The target is the protein component of ribonuclease P from Gammaproteobacteria.

Target sequence: MTVISMPSRSDFDAVFDKPDAKSGTRDFLVLAKLTSEISCHRIGFVTPRKKIRRAVDRNRFRRVVREFIRSQYVAPDSDIVVIARKLPDGLRSRHFKDELNQVFTKLTKQLSAINAE

Starting binder sequence: SIEEEEVKILQDAFNERIRELREELRRAGKLTPAAFRREARKIFRSWLRAMESIGGEGSELAQEFARNFFQ

Predicted complex (target, then binder):
Amino acid sequence: MTVISMPSRSDFDAVFDKPDAKSGTRDFLVLAKLTSEISCHRIGFVTPRKKIRRAVDRNRFRRVVREFIRSQYVAPDSDIVVIARKLPDGLRSRHFKDELNQVFTKLTKQLSAINAE
Amino acid sequence: SIEEEEVKILQDAFNERIRELREELRRAGKLTPAAFRREARKIFRSWLRAMESIGGEGSELAQEFARNFFQ
Repeated sequence: MTVISMPSRSDFDAVFDKPDAKSGTRDFLVLAKLTSEISCHRIGFVTPRKKIRRAVDRNRFRRVVREFIRSQYVAPDSDIVVIARKLPDGLRSRHFKDELNQVFTKLTKQLSAINAE
Repeated sequence: SIEEEEVKILQDAFNERIRELREELRRAGKLTPAAFRREARKIFRSWLRAMESIGGEGSELAQEFARNFFQ
């Protein structure tokens, strides 16, 4: 699955204006907006410094989630914003992987329902 | 509730986005109170819609956040 970083702030902000899907846990929230002219997923992250103070931790969170999306996420092409409230305990843990699966499965269902119309 | 927690996540993310806006304007030599307020209001309108779309018990938190932003 082709995944790139979101290139502009306007594309990033547009996901918040009219999201097509949302899903999350108390630790993070994911918003997504279907794209019609882009043949890939684009990912933006919000990892607030007040909540995840060390840069290495913010980079690790983004890397783990991006790799999950690249390898596991199957959905119509969309712009995706992942918003962390705090660093999840054990980014490689089964618990976090299960949360990612649950969140993105719900997201895929919402996007697929819209896209099939 | 889950809705309240999701709104709080968006509020924290909004504050980070506003910090990024301020730095962007500063680096471009365009940071003035008027320019910052104008651009911040645009971002706020978009993000408030996301907060309101959560619904439920999150709606009151979203409305409270909007009242505080406009002060």

All structures and effects described here are predictions from a structural model, plausible but not verified by experiment.

## Candidate 1: position 2

Swapping I to L at position 2, near the start of the binder's first helix, is expected to reduce affinity. I2 has no stable contact with the target in the parent, and the L2 variant cannot be placed with confidence, so the contacts do not explain the loss. The starting design remains the parent.

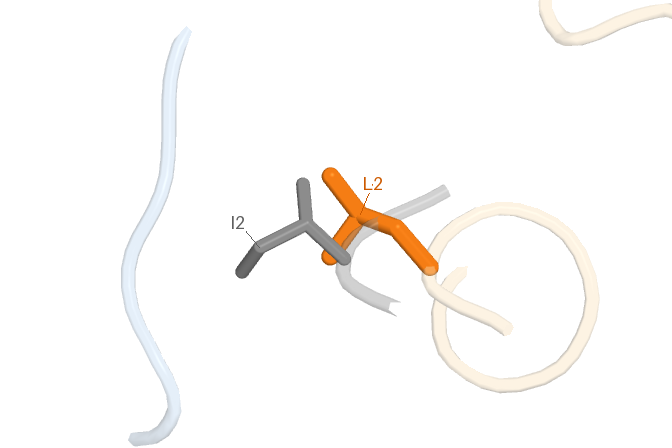
I to L at position 2, with the old side chain gray and the new one orange; target residues, blue in these close-ups, are too distant to appear here. Each close-up shows one of several predicted models, with close polar atoms joined by dashes; the text goes by what most predictions agree on, which may be fewer bonds.

## Candidate 2: position 13

A to Y at position 13 is expected to reduce affinity sharply. The binder's small A13 rests against target V46, and with tyrosine there the model finds no reliable binding arrangement. Probably the first helix lies too close to the target here to admit an aromatic ring. Alanine stays.

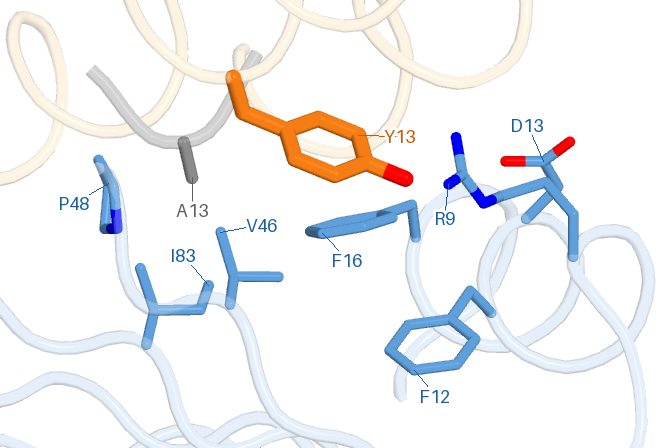
A to Y at position 13, among target residues including F12, F16, V46 and P48.

## Candidate 3: position 46

In the second helix, S to M at position 46 is expected to enhance affinity. Serine touches only target D17, whereas the longer, flexible methionine lies against both D13 and D17, and that wider coverage may account for the gain. Elsewhere, binder E20 gains a salt bridge to target R9, while binder E24 stops packing against it. This candidate becomes the parent.

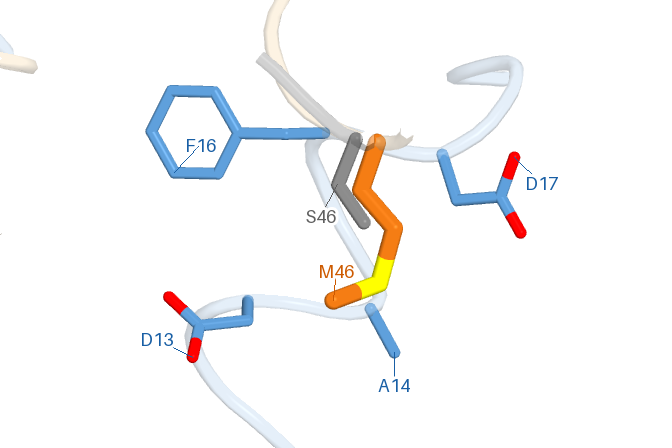
S to M at position 46, beside target D13, A14, F16 and D17.

## Candidate 4: position 54

A large drop in affinity is expected from I to W at position 54. Binder I54 leans on target K22, but the tryptophan variant has no dependable placement. The indole may be too bulky for the space that isoleucine occupies, and the swap is discarded.

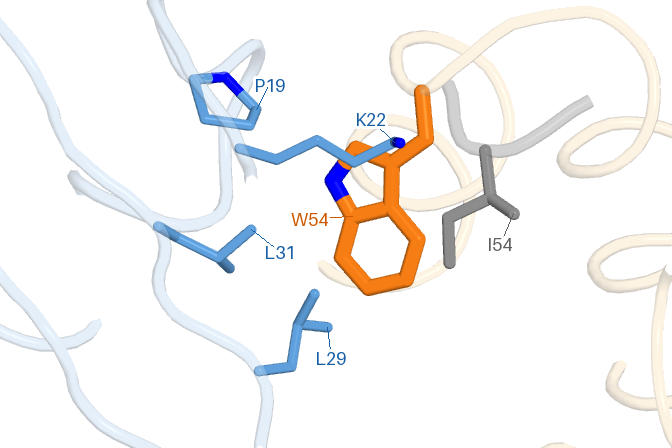
I to W at position 54, overlaid on the parent's pose, with target P19, K22, L29 and L31.

## Candidate 5: positions 6 and 9

Together, E to H at position 6 and I to M at position 9 are expected to enhance affinity greatly. Binder H6 gives up the glutamate's salt bridge to target K22, but keeps L29, adds G24 and hydrogen bonds to the backbone of T25. Binder M9 keeps target F28 and R85, trading L29 and I83 for the loop residues R26 and D27.

Target K22 also acquires a backbone hydrogen bond with binder S53. The first helix seems to fit this strand and loop better, though this candidate cannot divide the credit between the swaps. Both go into the new parent.

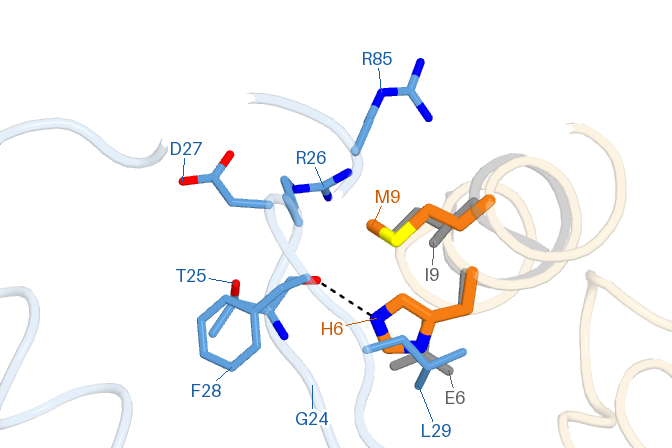
E to H at position 6 and I to M at position 9, with target G24 through L29 and R85.

## Candidate 6: position 47

W to Y at position 47 is expected to enhance affinity. Tryptophan contacts target F12 and F16 and hydrogen bonds to D13. Tyrosine lets go of F12 but keeps F16 and the hydrogen bond, and it now packs against D13, as does binder R17. The smaller ring may let these residues settle more snugly around the aspartate. Y47 is carried forward.

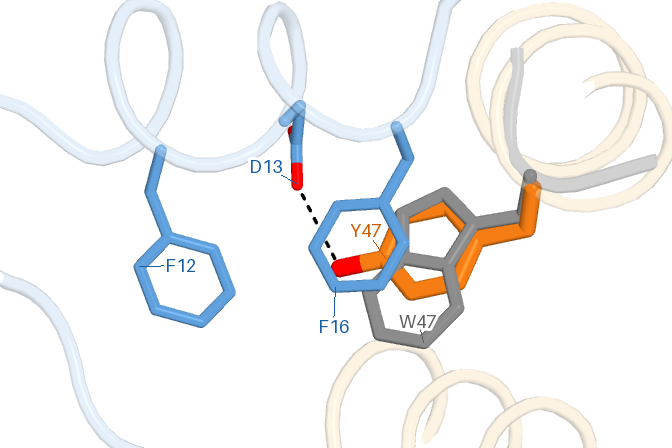
W to Y at position 47, with target F12, D13 and F16.

## Candidate 7: position 17

Affinity is expected to fall steeply with R to M at position 17. Binder R17 sits near the like charge of target R9, but it also forms a salt bridge with D13. Methionine keeps only the contact with R9, and binder Y47 loses its hydrogen bond to D13. Pairing with the aspartate apparently outweighs any repulsion, and the parent keeps R17.

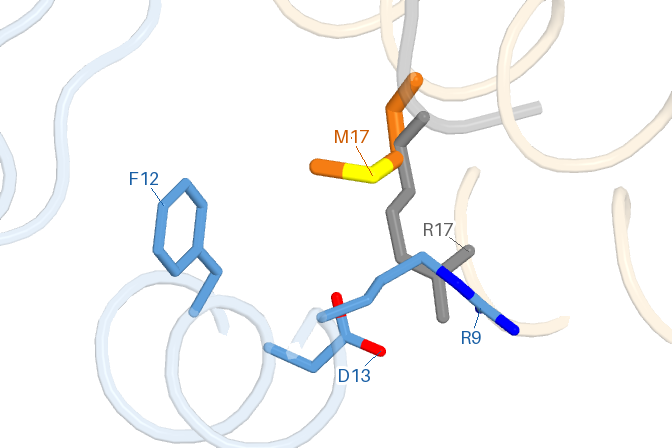
R to M at position 17, near target R9, F12 and D13.

## Candidate 8: position 47

Y to Q at position 47 is expected to reduce affinity greatly. Glutamine only grazes target F16 and makes neither the tyrosine's hydrogen bond to D13 nor its packing there. The backbone hydrogen bond between binder A50 and target F16 also goes. A polar group alone seems a poor substitute for one held on a rigid ring, and the swap is dropped.

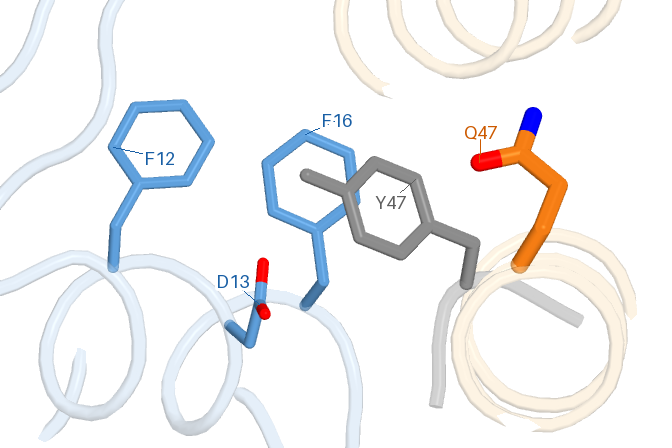
Y to Q at position 47, alongside target F12, D13 and F16.

## Candidate 9: positions 18 and 46

Combining I to L at position 18 with M to S at position 46 is expected to reduce affinity. Neither residue at 18 makes a lasting target contact. Serine at 46 keeps target F16 and D17 but loses D13, and binder Y47 no longer hydrogen bonds to that aspartate. This points toward position 46, although the pair cannot establish the cause. Neither swap is kept.

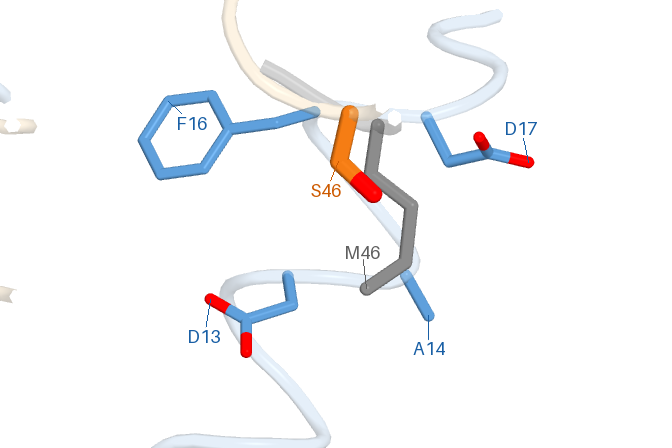
M to S at position 46, with target D13, A14, F16 and D17.

## Candidate 10: positions 9 and 47

M to I at position 9, with Y to R at position 47, is expected to reduce affinity sharply. Isoleucine gains target I83 but loses the loop residues R26 and D27. Arginine still touches target F16 and replaces the tyrosine's hydrogen bond to D13 with a salt bridge. That charge pair does not rescue the candidate, and either swap could be responsible. The parent is unchanged.

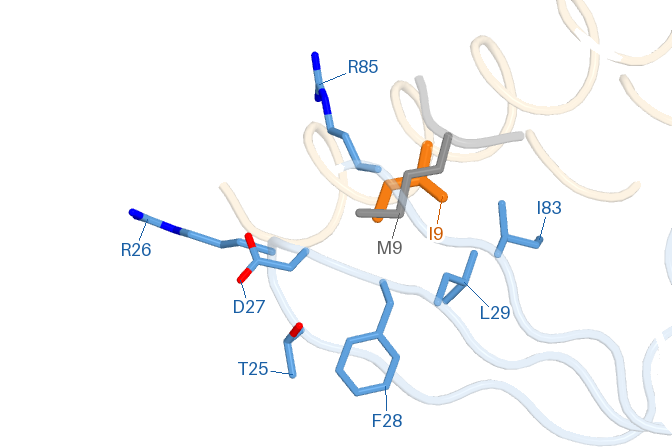
M to I at position 9, with target T25 through L29, I83 and R85.

## Candidate 11: position 9

On its own, M to I at position 9 is expected to cause a large loss of affinity. The branched side chain again exchanges target R26 and D27 for I83. Farther off, binder A13 loses target V46 and binder Y47 loses its hydrogen bond to D13. This isolates the value of methionine in the present parent, probably through its reach to the loop. M9 stays.

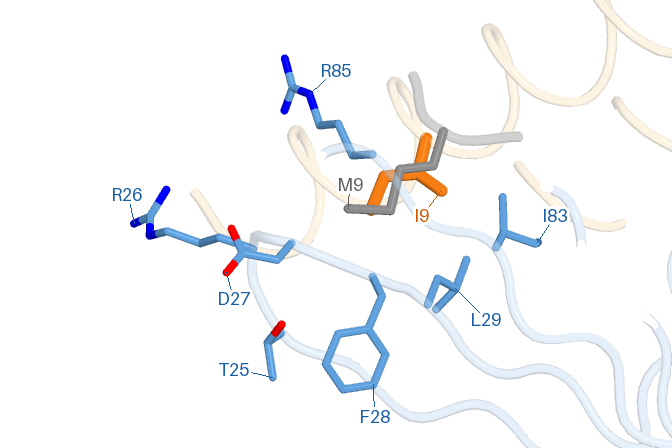
M to I at position 9, facing target residues including R26, D27, F28 and I83.

## Candidate 12: positions 5 and 16

The charge reversals E to R at position 5 and E to R at position 16 are together expected to reduce affinity greatly. In the parent, E5 forms a salt bridge with target R85 and E16 lies against target P48. The variant cannot be positioned reliably. Repulsion from this basic surface, which includes R49, K51 and R85, is plausible, but neither swap can be singled out. Both are discarded.

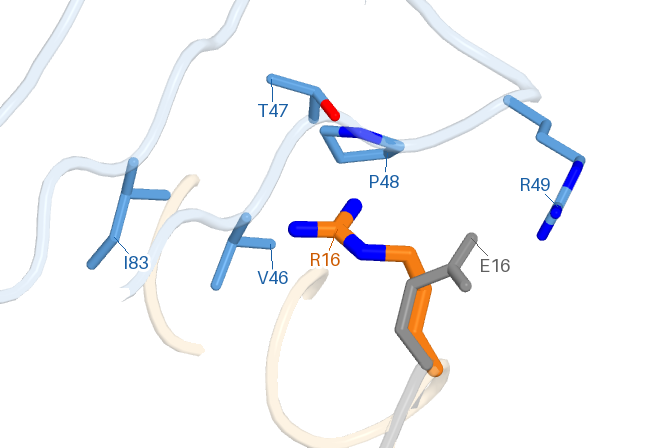
E to R at position 16, overlaid on the parent's pose, with target V46 through R49 and I83.

## Candidate 13: position 47

Lower affinity is expected for Y to V at position 47. Valine makes no persistent target contact, presumably being too short to reach D13 and F16 as tyrosine does. The contacts do not explain why it costs less than glutamine. The parent keeps Y47.

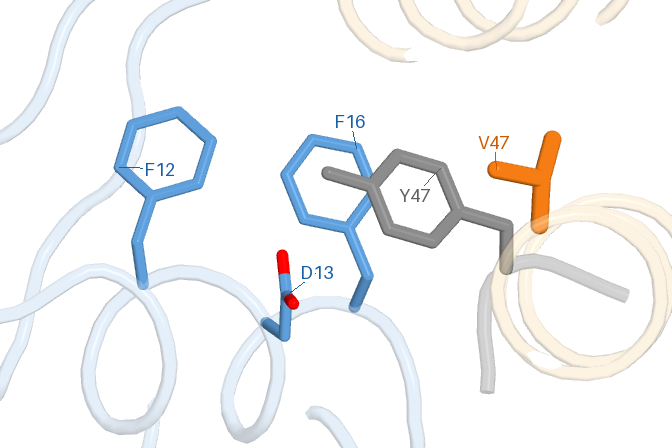
Y to V at position 47, opposite target F12, D13 and F16.

## Candidate 14: position 9

M to V at position 9 is expected to reduce affinity steeply. Valine touches target L29, I83 and R85 but loses R26, D27 and F28. As with isoleucine, hydrophobic character seems insufficient without the length of methionine. The swap is not retained.

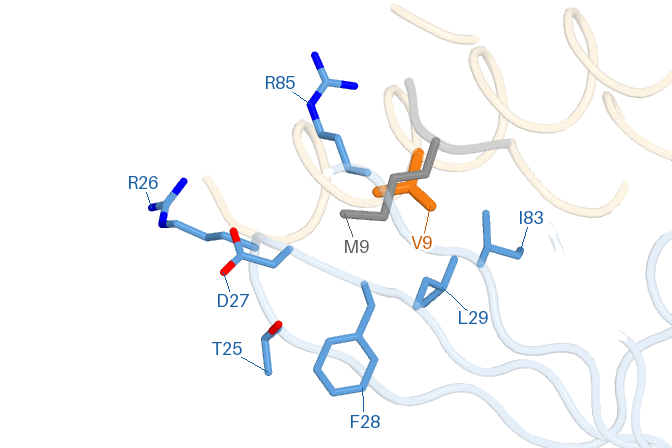
M to V at position 9, beside target T25 through L29, I83 and R85.

## Candidate 15: position 50

With A to E at position 50, affinity is expected to decline. Alanine sits against target F16 and P19, close enough for a hydrogen bond between its backbone and that of F16. Glutamate keeps P19, reaches L31 and forms a salt bridge with K22, but loses F16. The close approach allowed by a small residue may be worth more than the added charge pair, and A50 stays.

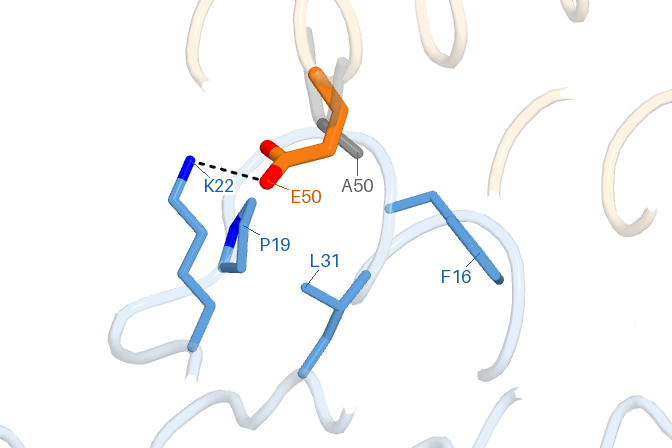
A to E at position 50, with target F16, P19, K22 and L31.

## Candidate 16: position 17

R to W at position 17 is expected to reduce affinity greatly. Tryptophan spreads across target R9, F12, F16 and V46, yet the salt bridge to D13 disappears, along with binder Y47's hydrogen bond to it. Binder L10 also loses target F16. As with methionine here, nonpolar contact apparently cannot replace the charge pair. The parent stands.

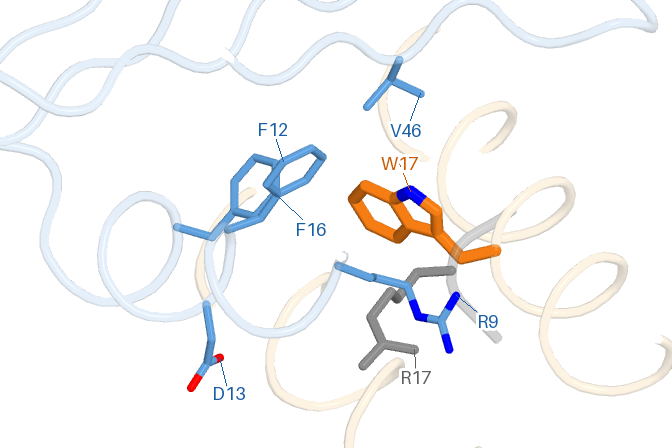
R to W at position 17, among target R9, F12, D13, F16 and V46.

## Candidate 17: position 46

Made alone, M to S at position 46 is expected to reduce affinity. Serine again keeps target F16 and D17 while losing D13, and binder Y47 again loses its hydrogen bond. The predicted loss therefore needs no change at position 18. Methionine, which may help hold the neighboring tyrosine in place, is retained.

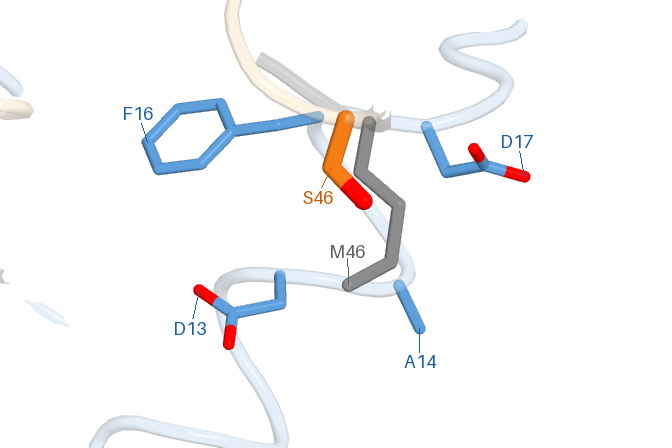
M to S at position 46, next to target D13, A14, F16 and D17.

## Candidate 18: position 47

A large reduction in affinity is expected from Y to E at position 47. Tyrosine hydrogen bonds to target D13 and rests on F16, whereas the glutamate variant yields no trustworthy complex. Removing the ring and putting a negative charge near D13 probably both hurt. The swap is dropped.

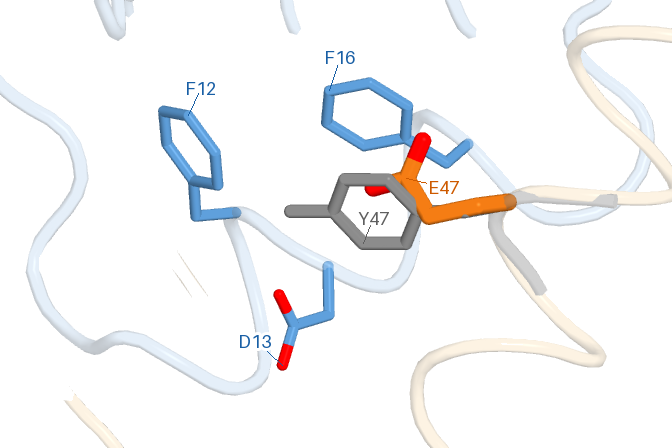
Y to E at position 47, overlaid on the parent's pose, with target F12, D13 and F16.

## The final design

The best design overall is candidate 6. It carries E to H at position 6, I to M at position 9, S to M at position 46 and W to Y at position 47. Its interface is modelled with confidence, and the swaps together are expected to enhance affinity greatly over the start.

Final binder sequence: SIEEEHVKMLQDAFNERIRELREELRRAGKLTPAAFRREARKIFRMYLRAMESIGGEGSELAQEFARNFFQ

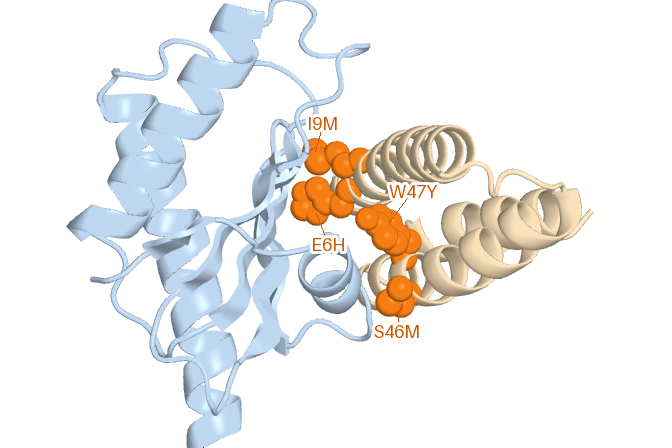
The whole final complex, with the target pale blue, the binder pale orange and the side chains that differ from the start as orange spheres.

## What this target wants

The predictions favor a binder that surrounds target D13 and covers nearby F16. That means arginine at binder position 17 for the salt bridge, methionine at 46 for reach, and a hydrogen-bonding aromatic at 47, with tyrosine ahead of tryptophan. At the target's R26 and D27 loop, they favor a long, unbranched methionine at position 9. Histidine at 6 bonds to the adjacent target backbone, though its separate contribution is untested.

Alanine is preferred at 13 and 50, where the helices appear to approach the target closely. Acidic residues at 5, 12 and 20 pair with target R85, K51 and R9 in the model.

The predictions argue against bulky aromatics at 13 and 54, short branched residues at 9, nonpolar replacements at 17, losing the ring at 47, and making 5 and 16 both positive. New contacts appear to be a poor trade when they loosen the binder's hold on D13 and F16.